The binding site on this Immunity protein 30 domain-containing protein from Bacillaceae poses a problem of mixed chemistry. Its helices and loops carry many acidic side chains, interspersed with aromatic rings and prolines, so a binder has to cover nonpolar patches while accommodating the charges around them. The starting design, an 89-residue minibinder, meets this surface with a sheet and a helix.

Target sequence: MIDNFRDFILEGKYYEAKQYAKNLSIDELDGELTEIAFNQPSISIYTFVISLIVEEEKIELHEIAFDMLVNPLCHIEGAYHSSLYHARRCIDLADQSMIAEYLSHLLFLHDVPDKVVSKTEAIATANKILEMDPNSEIAKEFIERH

Starting binder sequence: GRAFGYEYEVEIIPVRELPEEGLALANVRLRVRDPEGKERTYYLAVLYDEDGEIVSNASAYNQARKYRLSLREAAEFFEMISAELRRMQ

Computed backbone of the complex, before any changes:
Amino acid sequence: MIDNFRDFILEGKYYEAKQYAKNLSIDELDGELTEIAFNQPSISIYTFVISLIVEEEKIELHEIAFDMLVNPLCHIEGAYHSSLYHARRCIDLADQSMIAEYLSHLLFLHDVPDKVVSKTEAIATANKILEMDPNSEIAKEFIERH
Amino acid sequence: GRAFGYEYEVEIIPVRELPEEGLALANVRLRVRDPEGKERTYYLAVLYDEDGEIVSNASAYNQARKYRLSLREAAEFFEMISAELRRMQ
């Protein structure tokens, strides 16, 4: 077997997995982890991302965690609630130019089956997005549906 | 499959049923090859009804944001997925 990165992650051998991950761009890391999680969904893959966040908290790692929890790990109990945590960290860490983009995650989390963001918060969030970016299609469409 | 000038392959894994709403949730891997032969892979979550129709525009916008898809591309890709969902009934 050639894919030692996958095996290290699934077996919780995170030190070894990190040696491989050092050679990846953030986009490559996202793509490889998502492929692994789609084929063999395991909490160990999410926990590997957490271990990277613990070493250095980067907004891009919170994005990977958010995305992975909403797809393909959305079947795991608590995944949407955990993804809300990561969405809020992205918002807290964002510079001014990106805040509206990250706020849009909260609209999505109202639309997921569990509706982990309330309608009241989602509407307030959509209005805040429109104050910052009046041309946001995501926020306009959300308001039109609610 | 083939549509909109792409060759494509869709893998759909249903992960959750929502029987009170008549809906289901699936994880999707979409692989497309454009006319120039460039391959791309997309991972999408879809909420769909009993007829195989995707019912959430917010999901489409959130995923288009991640992959920087145009609205046209997002619509085309969701149609590819819907076609497969309808076959799976």

Every structure and binding effect described here is a computational prediction, not a measurement. Each mutant is built on and compared with the baseline, meaning the best design so far, and only improvements are carried forward.

## Position 25: leucine to lysine

The p.Leu25Lys mutant, modelled in complex with the target, is seemingly a weaker binder. Leucine on strand 3 rests against target Cys74, whereas lysine only grazes target Cys74, Tyr80 and Pro113. Binder Tyr61 also loses target Ile138. A charged tip probably suits this largely nonpolar patch poorly, and leucine stays.

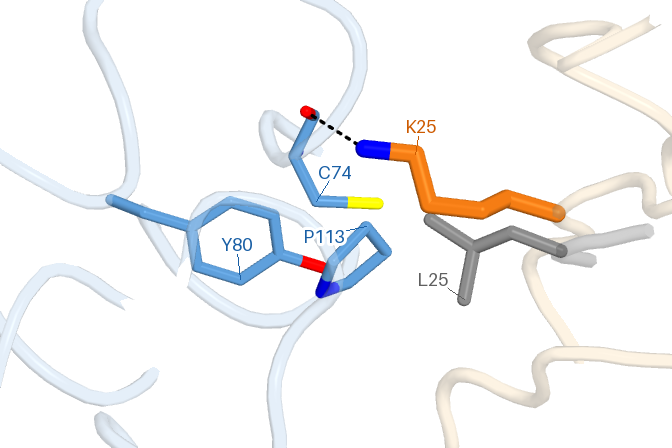
The p.Leu25Lys site, with the old side chain in gray, the new one in orange, and target Cys74, Tyr80 and Pro113 in blue. In every panel, a dashed line is a polar contact in that particular model; the text follows the consensus of the predictions, so the two can differ.

## Position 13: isoleucine to tryptophan

Incorporating p.Ile13Trp is predicted to leave affinity about the same. Either side chain on strand 2 lies against target Phe38. Binder Leu71 gains target Glu137, while binder Glu11 loses target Phe38 and binder Arg31 its salt bridge to target Glu35. The added bulk brings no evident benefit.

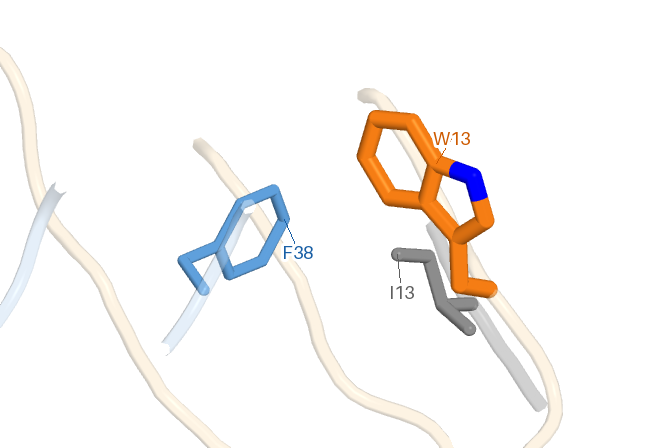
The p.Ile13Trp mutation beside target Phe38.

## Position 59: serine to phenylalanine

Taken alone, p.Ser59Phe may well bind more tightly than the baseline, according to the prediction. Serine on helix 1 scarcely reaches target Phe108, but phenylalanine packs against it. Covering that ring seems to outweigh the loss of binder Glu11's contact with target Phe38 and of the salt bridges from binder Arg29 and Arg31 to target Glu35. The mutation is carried forward.

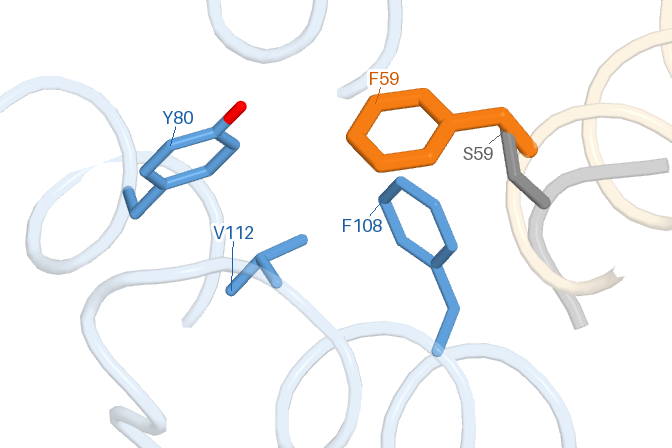
The p.Ser59Phe mutation with target Tyr80, Phe108 and Val112.

## Position 65: arginine to histidine

In the modelled complex, p.Arg65His appears to weaken binding. Arginine on helix 1 pairs with target Glu63 and Asp67 and leans on target His105. The shorter, mostly neutral histidine touches target Ile138 instead. Binder Glu11, Arg29 and Arg31 recover their earlier contacts, but apparently cannot make up for the lost charge pairing. Arginine stays.

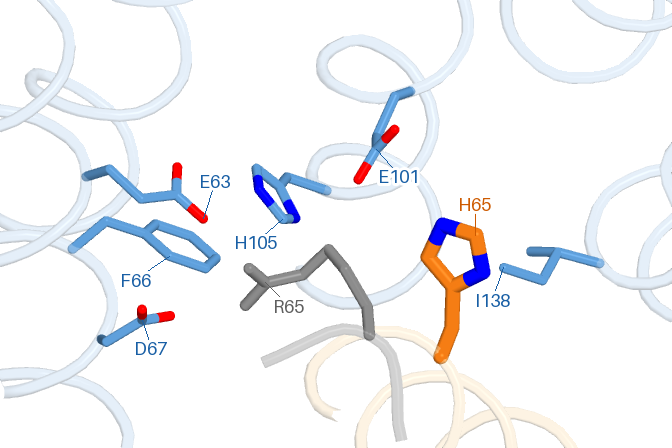
The p.Arg65His mutation among target Glu63, Asp67, His105 and Ile138.

## Position 27: asparagine to arginine

Incorporating p.Asn27Arg is predicted to boost affinity. Asparagine on strand 3 touches target Phe38 and Pro72 and hydrogen-bonds to the latter's backbone. Arginine bonds to both backbones and lies against target Phe38 and His75, so its reach and multiple donors may explain the gain.

Elsewhere, binder Gln63 gains a hydrogen bond to target Asn71 and binder Lys66 a salt bridge to target Asp67, while binder Ala45 loses target Asn71. Arg27 joins Phe59 in the baseline.

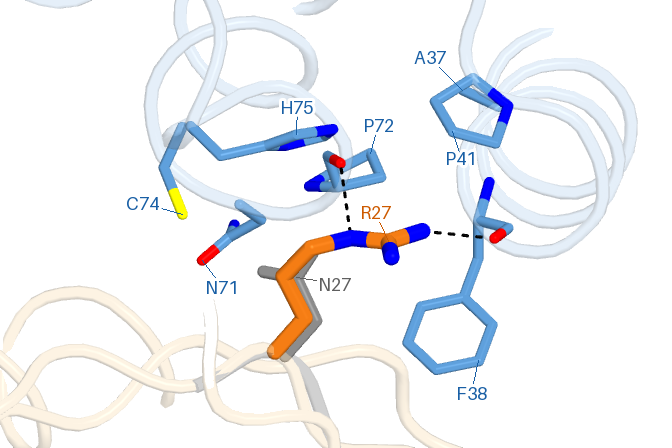
The p.Asn27Arg mutation with target Phe38, Pro72 and His75.

## Position 38: lysine to glutamate

On its own, p.Lys38Glu is expected to bind about as tightly as the baseline. Neither residue at this strand 4 position keeps a contact with the target, which probably explains why reversing the charge matters so little.

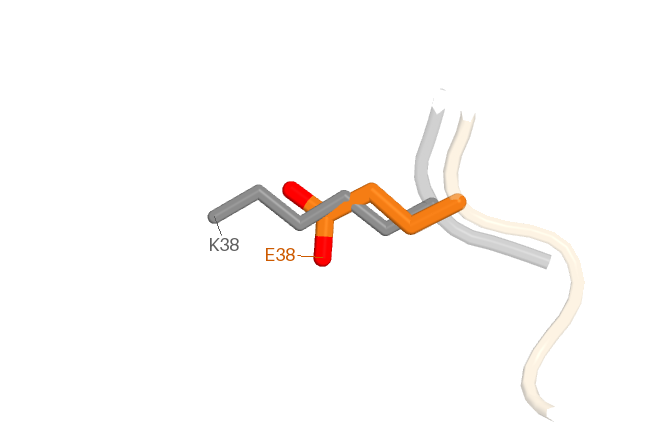
The p.Lys38Glu mutation, with no target residue near enough to draw.

## Position 59: phenylalanine to tyrosine

The modelled p.Phe59Tyr mutant is seemingly no different as a binder. Tyrosine keeps the packing against target Phe108 and adds a hydrogen bond to target Tyr80, while binder Arg68 pairs with target Asp27. The new bond may only repay the cost of taking the hydroxyl out of water. Phenylalanine stays.

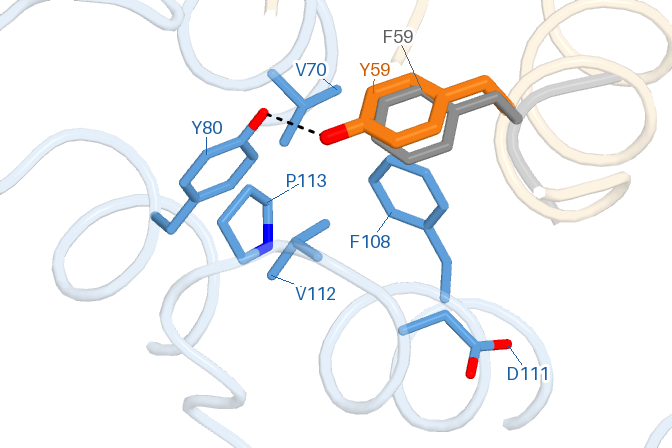
The p.Phe59Tyr mutation near target Tyr80, Phe108 and Asp111.

## Position 29: arginine to histidine

Introducing p.Arg29His is not expected to alter affinity appreciably. Histidine on strand 3 preserves the contact with target Phe38 but drops the hydrogen bond to target Asn39, and binder Arg68 gains a salt bridge to target Asp27. The lost bond seems either minor or compensated.

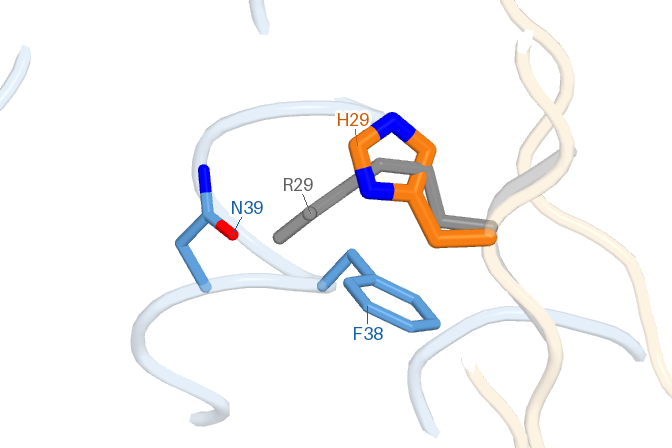
The p.Arg29His mutation beside target Phe38 and Asn39.

## Position 57: asparagine to arginine

Taken alone, p.Asn57Arg may well match the baseline in computed affinity. Both side chains on helix 1 merely brush target Glu141. An opposite charge is available nearby, yet arginine forms no salt bridge with it.

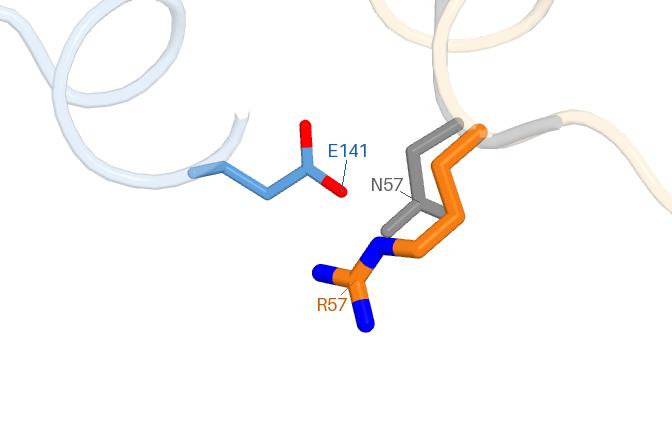
The p.Asn57Arg mutation near target Glu141.

## Position 59: phenylalanine to tryptophan

Modelled with the target, p.Phe59Trp seems to bind much as the baseline does. The larger ring retains target Phe108 and extends to target Val112. Binder Ala45 also meets target Asn71, and binder Arg68 pairs with target Asp27. Phenylalanine, which stays, perhaps already supplies most of the useful packing.

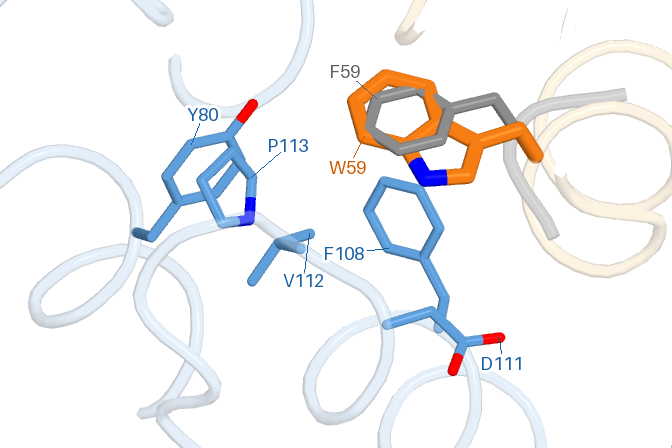
The p.Phe59Trp mutation with target Tyr80, Phe108 and Val112.

## Position 68: arginine to glutamate

Incorporating p.Arg68Glu leaves predicted affinity essentially unchanged. Neither the baseline's arginine nor glutamate holds a lasting target contact from this loop. That suggests the salt bridge to target Asp27 seen in some mutants contributes little.

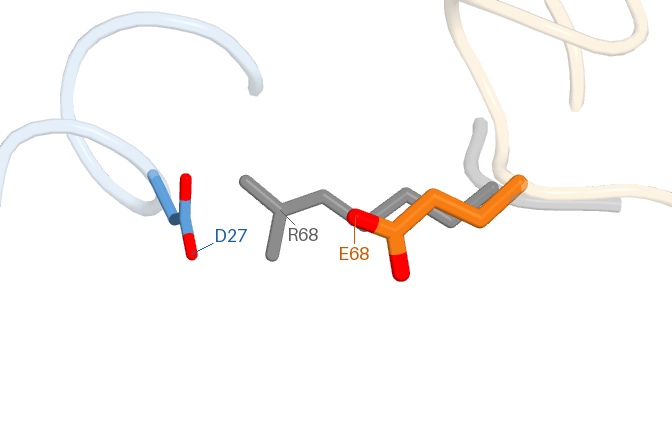
The p.Arg68Glu mutation near target Asp27.

## Position 27: arginine to aspartate

By itself, p.Arg27Asp is predicted to bind far less tightly than the baseline. Aspartate touches target Phe38 and Pro72, but cannot donate hydrogen bonds to their backbones and no longer reaches target His75. It also brings negative charge to an acidic surface, probably compounding the loss.

Binder Gln63 loses its bond to target Asn71. New contacts from binder Tyr43 and Ala45 to that residue, and from binder Glu11 to target Phe38, do not rescue the mutant.

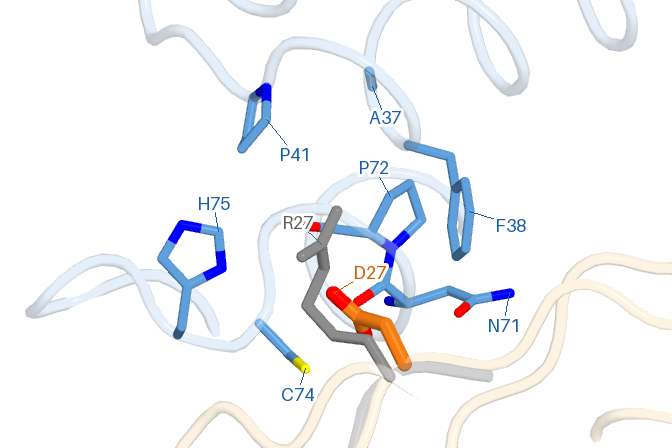
The p.Arg27Asp mutation with target Phe38, Pro72 and His75.

## Position 27: arginine to tryptophan

The p.Arg27Trp mutant, as modelled, is seemingly a much weaker binder. Tryptophan spreads over target Thr34, Phe38, Asn71 and Pro72, and binder Glu11 and Ala45 gain packing too. However, arginine's backbone hydrogen bonds and its contact with target His75 disappear. Broad packing appears a poor substitute, and arginine stays.

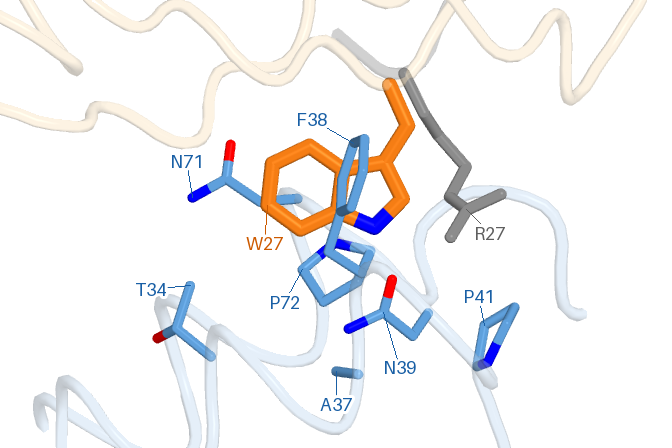
The p.Arg27Trp mutation among target Thr34, Phe38, Asn71 and Pro72.

## Position 63: glutamine to methionine

Incorporating p.Gln63Met is expected to raise affinity. Glutamine on helix 1 hydrogen-bonds to target Asn71, whereas methionine has no persistent target contact, so its own contacts do not explain the result. The effect may be indirect: binder Arg27 and Ala45 now rest against target Cys74, and binder Ser56 bonds to target Asp111. Met63 enters the baseline.

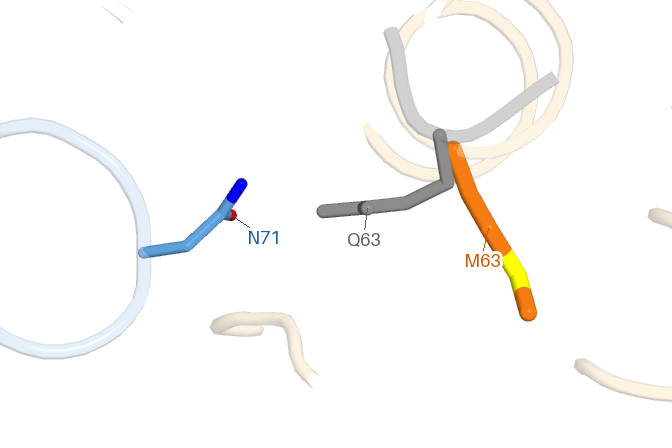
The p.Gln63Met mutation beside target Asn71.

## Position 59: tyrosine alongside Met63

As a single change, p.Phe59Tyr may well equal the updated baseline in predicted affinity. Tyrosine retains target Phe108 and this time also touches target Asp111, hydrogen-bonding to its backbone. Again the ring seems to matter more than the hydroxyl, and phenylalanine stays.

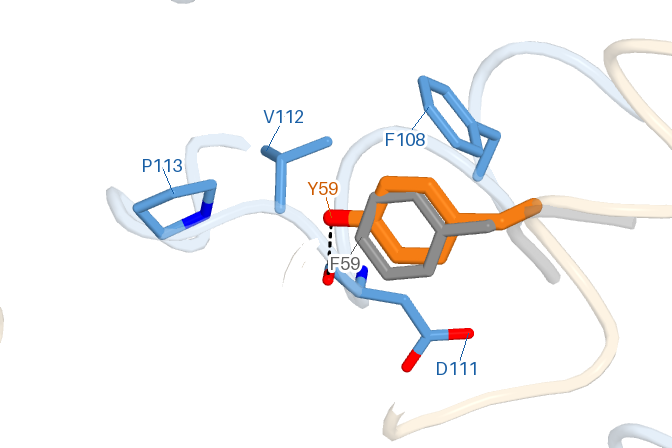
The p.Phe59Tyr mutation with target Phe108, Asp111, Val112 and Pro113.

## Position 27: arginine to tyrosine

In the modelled complex, p.Arg27Tyr looks like a weaker binder. Tyrosine keeps arginine's packing partners, adds target Asn71, and hydrogen-bonds to target His75 and the backbone of target Pro72. It lacks the positive charge and the bond to the backbone of target Phe38, which set arginine apart from every alternative tried here and may account for its advantage.

Binder Ala45 also loses target Cys74, and binder Lys66 trades its salt bridge with target Asp67 for a hydrogen bond to target Thr34.

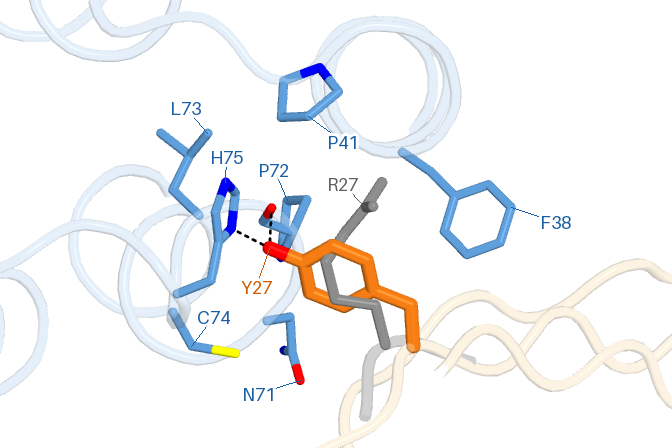
The p.Arg27Tyr mutation among target Phe38, Asn71, Pro72, Cys74 and His75.

## Position 45: alanine to glycine

Introducing p.Ala45Gly has little effect on computed affinity. The backbone hydrogen bond from this strand 4 position to target Asn71 survives without a side chain. Both this residue and binder Arg27 lose contact with target Cys74, apparently at little cost. Alanine stays.

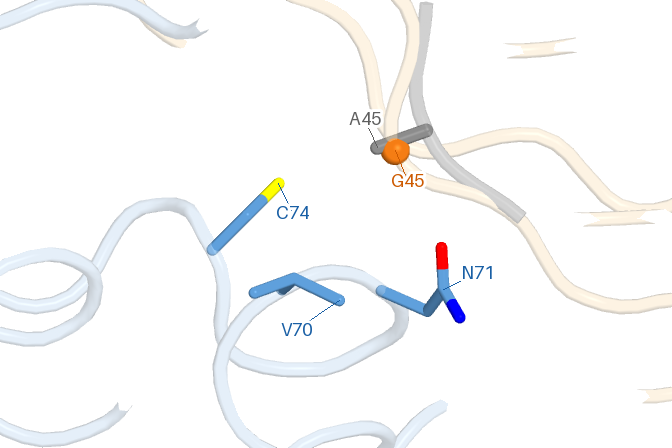
The p.Ala45Gly mutation with target Val70, Asn71 and Cys74.

## Position 78: phenylalanine to isoleucine

Taken alone, p.Phe78Ile is predicted to bind about as tightly as the baseline. Neither side chain on helix 2 engages the target consistently, and binder Arg27's loss of contact with target Cys74 again seems tolerable. The baseline is unchanged.

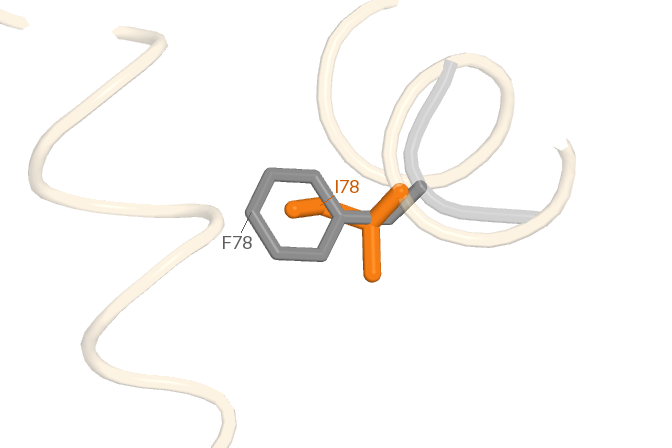
The p.Phe78Ile mutation, with no target residue close enough to show.

## The best design and what the target favors

The best design is p.Asn27Arg/p.Ser59Phe/p.Gln63Met. It is predicted to bind far better than the starting design, and its interface is modelled with confidence.

Final binder sequence: GRAFGYEYEVEIIPVRELPEEGLALARVRLRVRDPEGKERTYYLAVLYDEDGEIVSNAFAYNMARKYRLSLREAAEFFEMISAELRRMQ

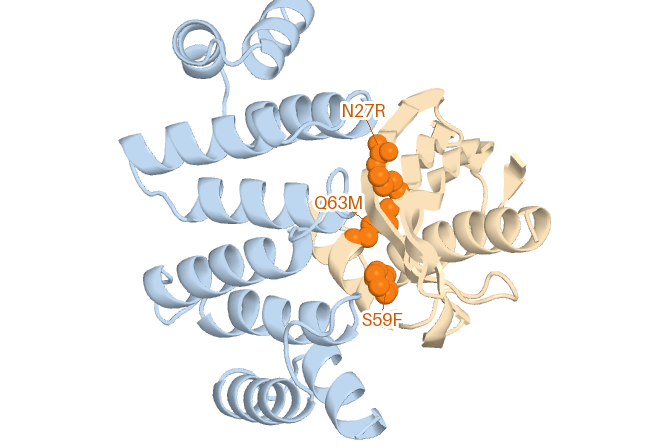
The whole final complex, with the target in pale blue, the binder in pale orange, and side chains that differ from the start as orange spheres.

On the binder's sheet, the predictions favor arginine at position 27, bonding to the backbone of target Phe38, and nonpolar leucine at 25, against target Cys74, Tyr80 and Pro113. Binder Ile13, Arg29 and Tyr43 also cover target Phe38. On helix 1, they favor an aromatic ring at 59 against target Phe108, where phenylalanine suffices, and arginine at 65, facing target Glu63 and Asp67. Methionine is preferred to glutamine at 63, possibly for indirect reasons.

The substitutions tried at binder positions 13, 29, 38, 45, 57, 68 and 78 make little predicted difference, and added contacts alone are an unreliable guide. The predictions argue against lysine at 25, histidine at 65 and tyrosine at 27, and most strongly against aspartate or tryptophan in place of binder Arg27.